Biochemist: Which surface does this minibinder cover? Its target is the UPF0102 protein BKD30_06835, from Actinomycetes.

The target sequence is: MRPKDLLGRAGEDFAAQYVSGLGWQLLDRNWRCPAGELDLVALDPAGADGPVVVAVEVKTRRSLDFGHPWEAIDAAKLARLHALVRLWAREHATSGPFRVDALAVVGATAGGMRCEHLRAVA

The starting binder, 88 residues long, is: MKLKIISQEVSKTKKFVIVELHFDNGRTIAGMIPLKYDEKRKKWPPPEQREEIKKEVIEFVKEVEKKYPEVNIDKKKFVEKIEKILKE

The predicted pose of the binder on its target:
Amino acid sequence: MRPKDLLGRAGEDFAAQYVSGLGWQLLDRNWRCPAGELDLVALDPAGADGPVVVAVEVKTRRSLDFGHPWEAIDAAKLARLHALVRLWAREHATSGPFRVDALAVVGATAGGMRCEHLRAVA
Amino acid sequence: MKLKIISQEVSKTKKFVIVELHFDNGRTIAGMIPLKYDEKRKKWPPPEQREEIKKEVIEFVKEVEKKYPEVNIDKKKFVEKIEKILKE
Repeated sequence: MRPKDLLGRAGEDFAAQYVSGLGWQLLDRNWRCPAGELDLVALDPAGADGPVVVAVEVKTRRSLDFGHPWEAIDAAKLARLHALVRLWAREHATSGPFRVDALAVVGATAGGMRCEHLRAVA
Repeated sequence: MKLKIISQEVSKTKKFVIVELHFDNGRTIAGMIPLKYDEKRKKWPPPEQREEIKKEVIEFVKEVEKKYPEVNIDKKKFVEKIEKILKE
């Protein structure tokens, strides 16, 4: 079973709606190249130094019983995500600055879906 | 910790309330509540959903307090802010 299939499209659909709801512009979803893949690419328009192109790494969780912080993204993966968003930018005639965010999507309760968003993980 | 509440129309058929809790360490915990369209009134949301949203906000806050027990969240203040955003 591929990891992407385990994450589920519902979590990625939520993530896309969430960033759009923040007023970000969704630029791409599920982009792939020989070097890897990006879950979401979006433009955050409200940086102090102007717009920032953000690669958003999305993980889906099923339960609030996960007592985890965002310790799961190591330095090698962060460096790879930064390399991938720059490669994405070249292919799409887009320039920086760039940022990597992490988004954990937690399954619905009576209040709908929840997420934990960590900005600027790298 | 800072509270931010957003009412965002994403399309003609989709509108959301997003409740964000911004922590000093750069984390955000957020809930997103889809609004129903009231066909009779031509407005978001129908009155009965307003009570449902209040209950959902309370549950969201309880979930945050369970995960971060050191956080002291004023639930009445949350509900008042949501009501303000939902008024027409």

Structural biologist: It covers the edge of a target strand, from M113 to H117, and the neighbouring helix face carrying F14, Q17, Y18 and G21. The binder's third strand pairs with that edge through backbone hydrogen bonds. Every structure and outcome we discuss is a computed prediction, with no laboratory measurement behind it.

Biochemist: Take the starting design as the baseline, to be replaced whenever a mutant does better. What does A30I do?

Structural biologist: Binder A30, on the third strand, rests against target Y18 and shares a backbone hydrogen bond with target C115. The mutant is predicted to bind much more weakly. No reliable bound arrangement emerges, so I can only infer that isoleucine is too bulky to fit where the strands meet.

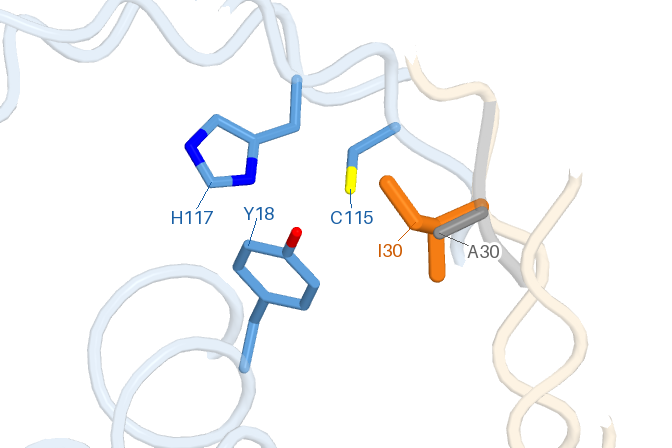
A30I, with the old side chain in gray, the new one in orange, and target Y18, C115 and H117 in blue. Dashes in these pictures mark polar contacts in a single prediction; the description keeps to bonds found in a majority of the models.

Biochemist: What about T28H, on the same strand?

Structural biologist: Binder T28 pairs its backbone with that of target H117. Predicted affinity hardly changes, so the baseline stays. Histidine keeps the bond and adds contact with target R119, which suggests the backbone matters more here than the extra touch.

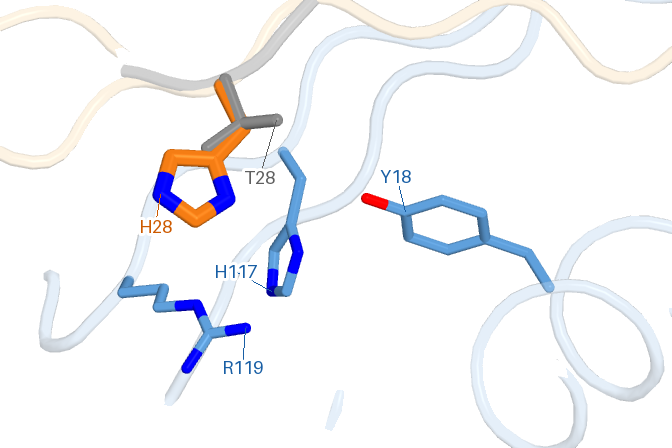
T28H beside target Y18, H117 and R119.

Biochemist: And the substitution M32V?

Structural biologist: Binder M32 lies against target F14 and Q17, while its backbone bonds to target M113. With valine, predicted affinity falls, and the binder's placement becomes uncertain. A short, branched side chain probably cannot reach the target helix as flexible methionine does.

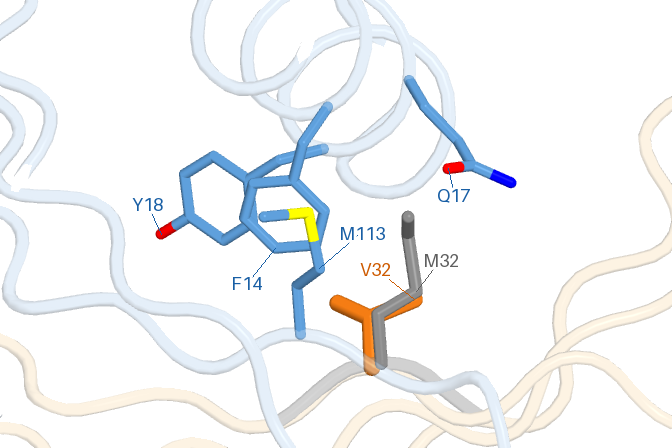
M32V with target F14, Q17, Y18 and M113.

Biochemist: How does valine fare at position 30, in A30V?

Structural biologist: It replaces the alanine that touches target Y18 and pairs with C115, and it comes out behind in the prediction. There is no trustworthy complex to inspect. The loss is milder than with isoleucine, as would be expected if crowding is the trouble.

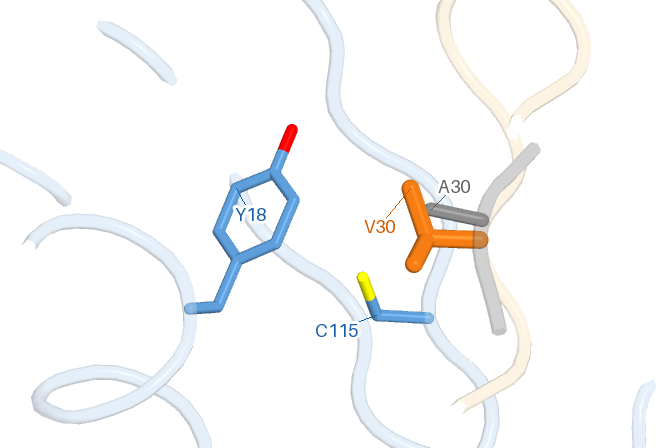
A30V next to target Y18 and C115.

Biochemist: What happens with Y68H?

Structural biologist: Binder Y68 sits in a loop and hydrogen-bonds to target E116. The mutant is predicted to bind about as tightly as the baseline and is not kept. Histidine gives up that bond and only grazes target F66, so the bond seems dispensable.

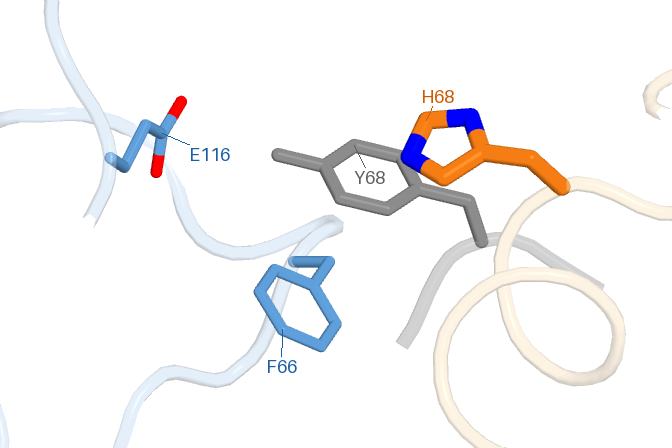
Y68H near target F66 and E116.

Biochemist: Methionine is unbranched and flexible. What does A30M give?

Structural biologist: Again the original is the alanine against target Y18, bonded to C115. Predicted affinity falls sharply, and the binder cannot be placed with confidence. Flexibility apparently does not make up for added volume.

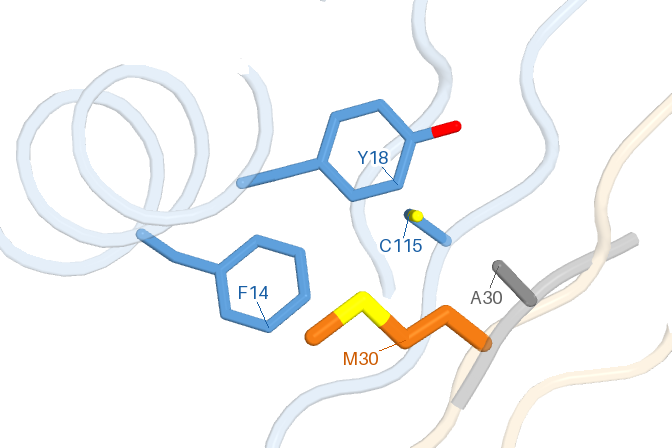
A30M among target F14, Y18 and C115.

Biochemist: What about I6K, on the binder's first strand?

Structural biologist: Binder I6 only brushes G21 on the target helix. This mutant is predicted to bind more tightly and becomes the baseline. Lysine hydrogen-bonds to the G21 backbone, which plausibly suits a long side chain ending in a donor, since glycine leaves its backbone accessible. Other contacts shift too: binder P34 meets target G111 and G112, binder Q8 and I18 ease off G21, and binder E56 leaves G111. The new bond may therefore be only part of the reason.

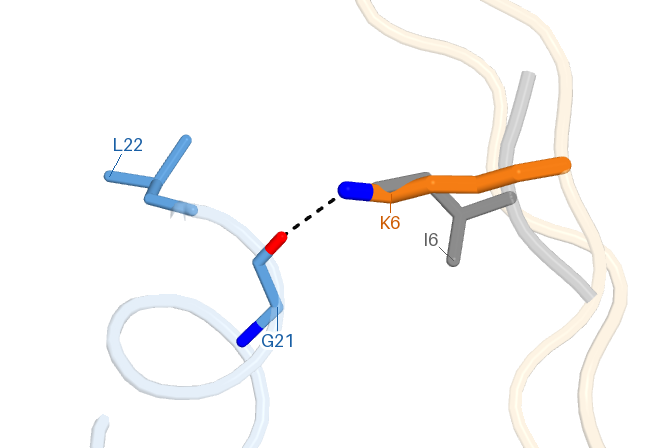
I6K by target G21 and L22, with the old binder laid onto the new pose.

Biochemist: With K6 in place, what does Q8V do?

Structural biologist: Binder Q8, also on the first strand, now just skims target Q17, S20 and G21. The prediction is essentially level, so glutamine stays. Valine makes no lasting target contact. Binder T13 and I18 settle against target G21, while the binder's K6 bond and P34 contacts disappear, and these changes may cancel.

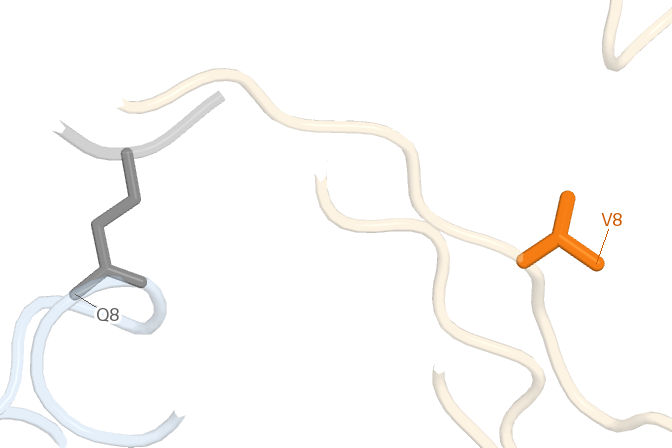
Q8V, with the old binder laid onto the new pose and no target residue close enough to draw.

Biochemist: And an aromatic ring there, Q8F?

Structural biologist: The glutamine it replaces has the same faint contacts with target Q17, S20 and G21. Predicted affinity holds steady, and so does the baseline. The ring finds no stable partner, and the surrounding contacts shift as they do with valine. In this baseline, position 8 seems to contribute little.

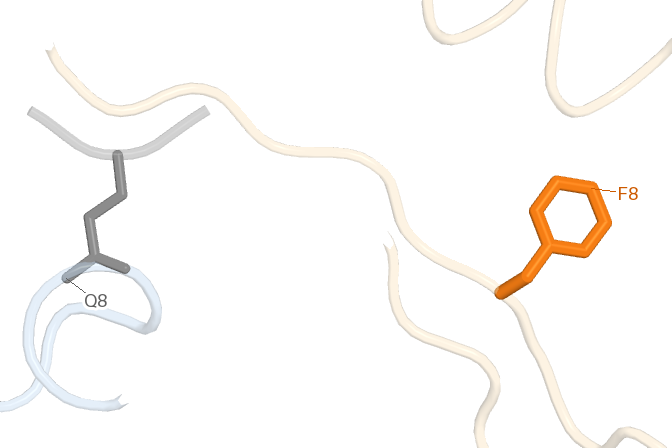
Q8F, with the old binder superimposed on the new pose and no target residue near enough to show.

Biochemist: What does A30W do in this background?

Structural biologist: Binder A30 still sits against target Y18 and pairs with C115. Tryptophan comes out far behind in the prediction, with no dependable docking. Its rings could in principle stack with a tyrosine, but there is probably no room.

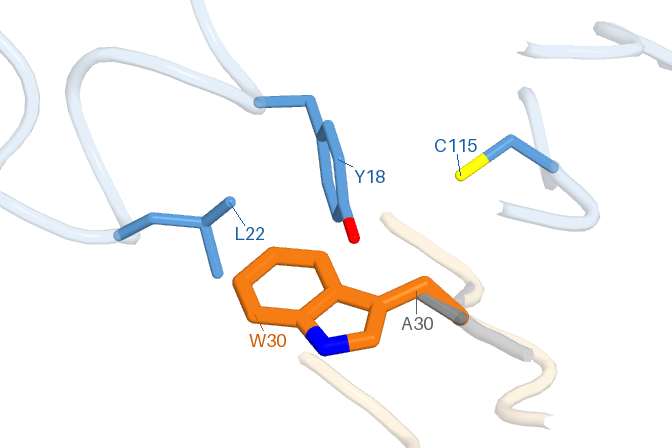
A30W with target Y18, L22 and C115.

Biochemist: And A30L?

Structural biologist: Exchanging that same alanine, beside target Y18 and C115, for leucine makes predicted affinity fall steeply. The complex is again unresolved. With branched, flexible and aromatic replacements behaving alike, the likeliest explanation is that extra bulk prevents the strands from pairing.

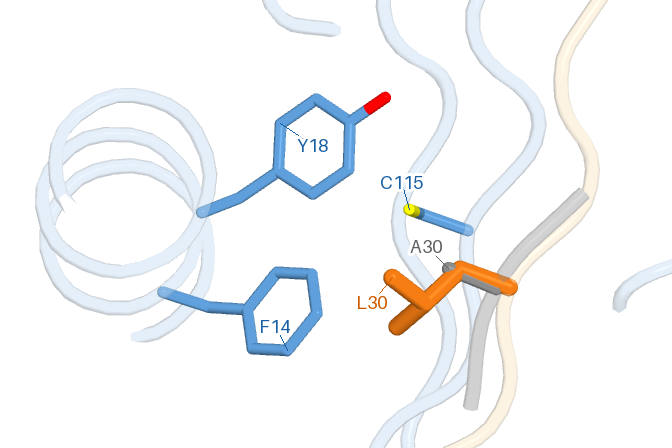
A30L alongside target F14, Y18 and C115.

Biochemist: E20V removes a charge from the binder's second strand. How does that turn out?

Structural biologist: Binder E20 makes only glancing contact with target L22. Predicted binding is about the same, and the substitution is not carried forward. Valine has no consistent target contact. Elsewhere, binder F16, T28 and I29 gain contacts while K6 loses its bond and R27 and P34 lose some packing, apparently an even trade.

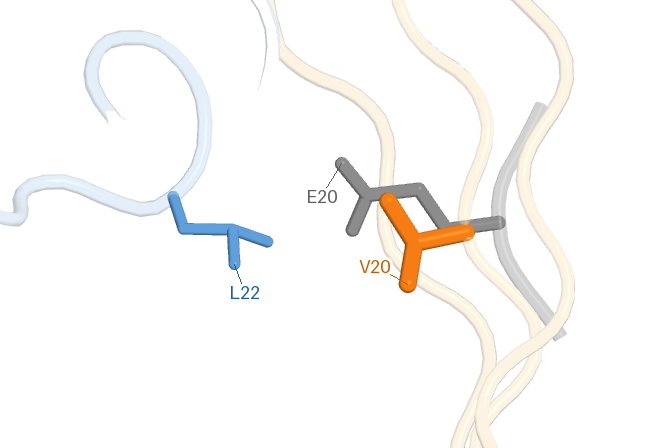
E20V near target L22.

Biochemist: What about R27H?

Structural biologist: Binder R27, on the third strand, lies along target E116 and forms a salt bridge with it. The mutant is predicted to bind more weakly. Histidine touches target L118 instead, and binder T28 picks up target Y18. Being shorter and mostly uncharged, histidine probably cannot replace arginine's pairing with the glutamate.

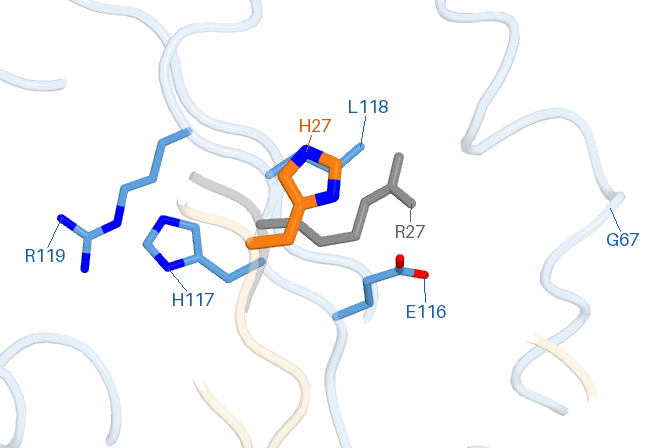
R27H with target G67, E116, H117, L118 and R119.

Biochemist: What does F16W do?

Structural biologist: Binder F16, on the second strand, scarcely reaches target Q17. With tryptophan, predicted affinity rises, and W16 joins K6 in the baseline. The larger ring lies against both F14 and Q17, likely covering more of the target helix. Binder Q8 also gains a hydrogen bond to the target Q17 backbone, binder I18 meets target F14, and binder M32 meets target G112. Binder A30 loses its contact with target Y18, and binder P34 its contact with G112.

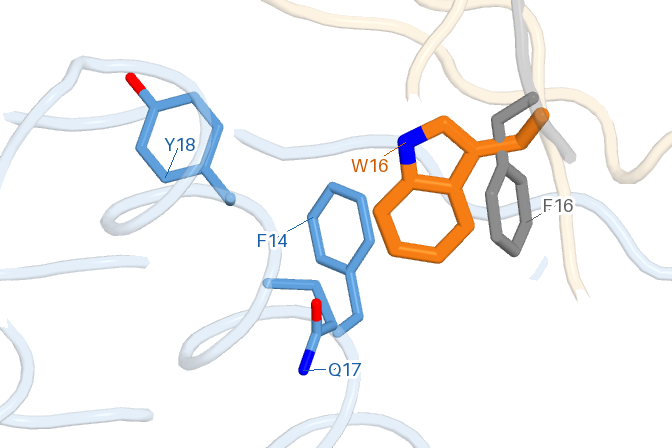
F16W beside target F14, Q17 and Y18.

Biochemist: Against that baseline, how does E20T compare?

Structural biologist: Binder E20 lightly touches target Y18 and L22. Threonine comes out behind in the prediction. Like valine, it makes no steady target contact, so the local contacts do not explain the difference. Binder A30 and M32 gain packing on the target helix, but the binder's K6 and Q8 hydrogen bonds vanish, as does contact between binder V10 and target Q17. The cost may be indirect and particular to this baseline.

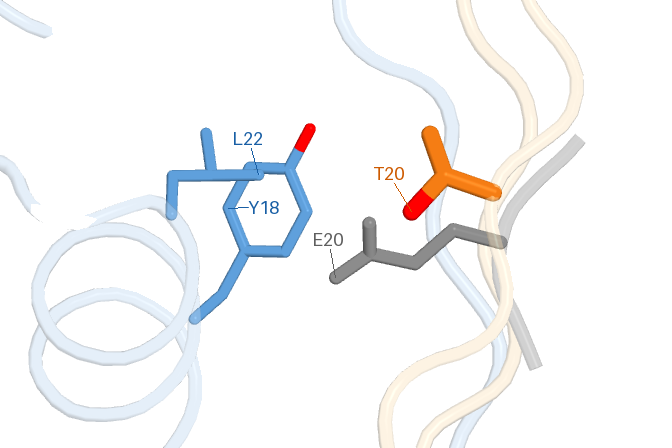
E20T next to target Y18 and L22.

Biochemist: What happens with a positive charge at position 8, Q8K?

Structural biologist: Binder Q8 now hydrogen-bonds to the backbone of target Q17. The mutant is predicted to bind far more weakly. Lysine merely grazes target S20 and G21, the bond is gone, and binder V10 and I18 lose their contacts with target Q17 and F14. Glutamine seems to matter once it has that bond, which it lacks in the baseline used for valine and phenylalanine. Introducing a charge may also cost something.

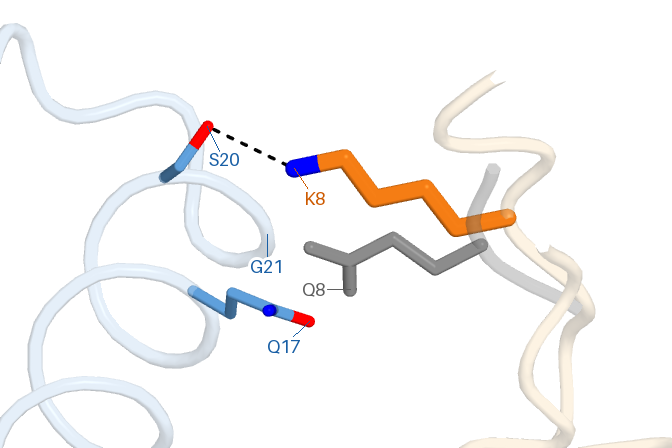
Q8K with target Q17, S20 and G21.

Biochemist: And a negative charge, Q8D?

Structural biologist: This replaces the same glutamine, bonded to target Q17, and predicted affinity falls a long way. Aspartate keeps no stable target contact. Binder I18 leaves target F14, and binder M32 trades packing on target G112 and M113 for Q17 and Y18. Aspartate is shorter and cannot donate a hydrogen bond to a backbone carbonyl. Since both charges do poorly, the neutral amide is probably what suits this spot.

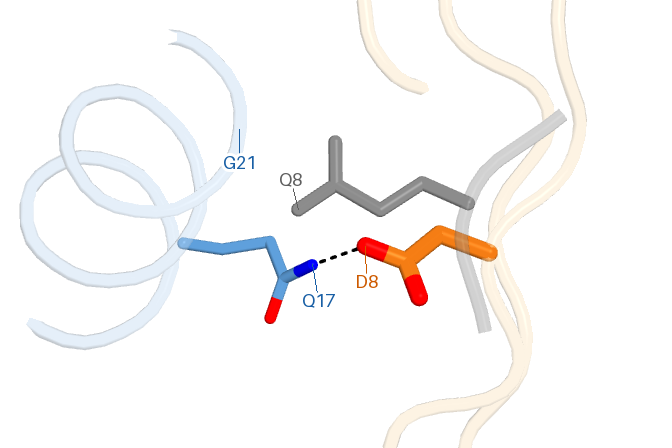
Q8D near target Q17 and G21.

Biochemist: What does Y68N do in the binder's loop?

Structural biologist: In the current baseline, binder Y68 rests on target F66 and G67 and hydrogen-bonds to the G67 backbone. Asparagine comes out ahead in the prediction and is kept. It only brushes those two residues, but binder F60 now settles against target F66. A smaller residue may let the binder's helix approach that loop. That is tentative, because histidine is also smaller and makes no difference, although in the starting background.

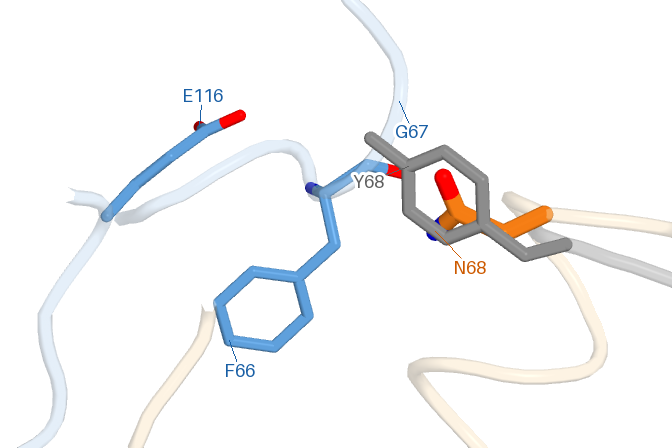
Y68N with target F66, G67 and E116.

Biochemist: Which design is best overall?

Structural biologist: The one carrying I6K, F16W and Y68N. It is predicted to bind much more tightly than the starting design, and its interface is modelled with confidence.

Its sequence is: MKLKIKSQEVSKTKKWVIVELHFDNGRTIAGMIPLKYDEKRKKWPPPEQREEIKKEVIEFVKEVEKKNPEVNIDKKKFVEKIEKILKE

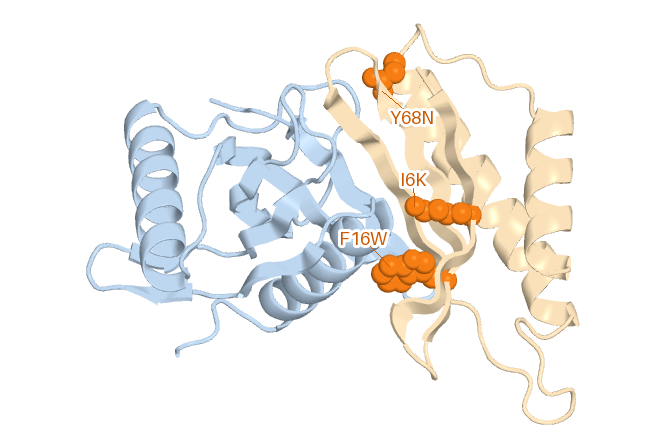
The whole final complex, with the target in pale blue, the binder in pale orange, and the side chains changed by I6K, F16W and Y68N as orange spheres.

Biochemist: So what does this target want from a binder?

Structural biologist: The predictions favor a strand that pairs closely with the target's edge, with binder T28, A30 and M32 bonding through their backbones to target H117, C115 and M113. Position 28 tolerates histidine, but 30 does best with small alanine and 32 with long, flexible methionine. Arginine at 27 supplies a salt bridge to target E116.

Over the target helix, they favor a large aromatic residue at binder position 16 against target F14 and Q17. Beside it they favor side chains that can donate hydrogen bonds to the target backbone: lysine at 6 and, with W16 present, glutamine at 8.

Near target F66, they prefer asparagine to tyrosine at binder position 68, with binder I29, F60 and V64 providing hydrophobic contact. Binder E63 and K67 form modelled salt bridges with target R114 and D65, although no substitution tests those bridges or that hydrophobic patch.

The changes to avoid are added bulk at binder position 30, a charge at 8 once its hydrogen bond is present, a short branched residue at 32, loss of the salt bridge at 27 and, for less clear reasons, threonine at 20.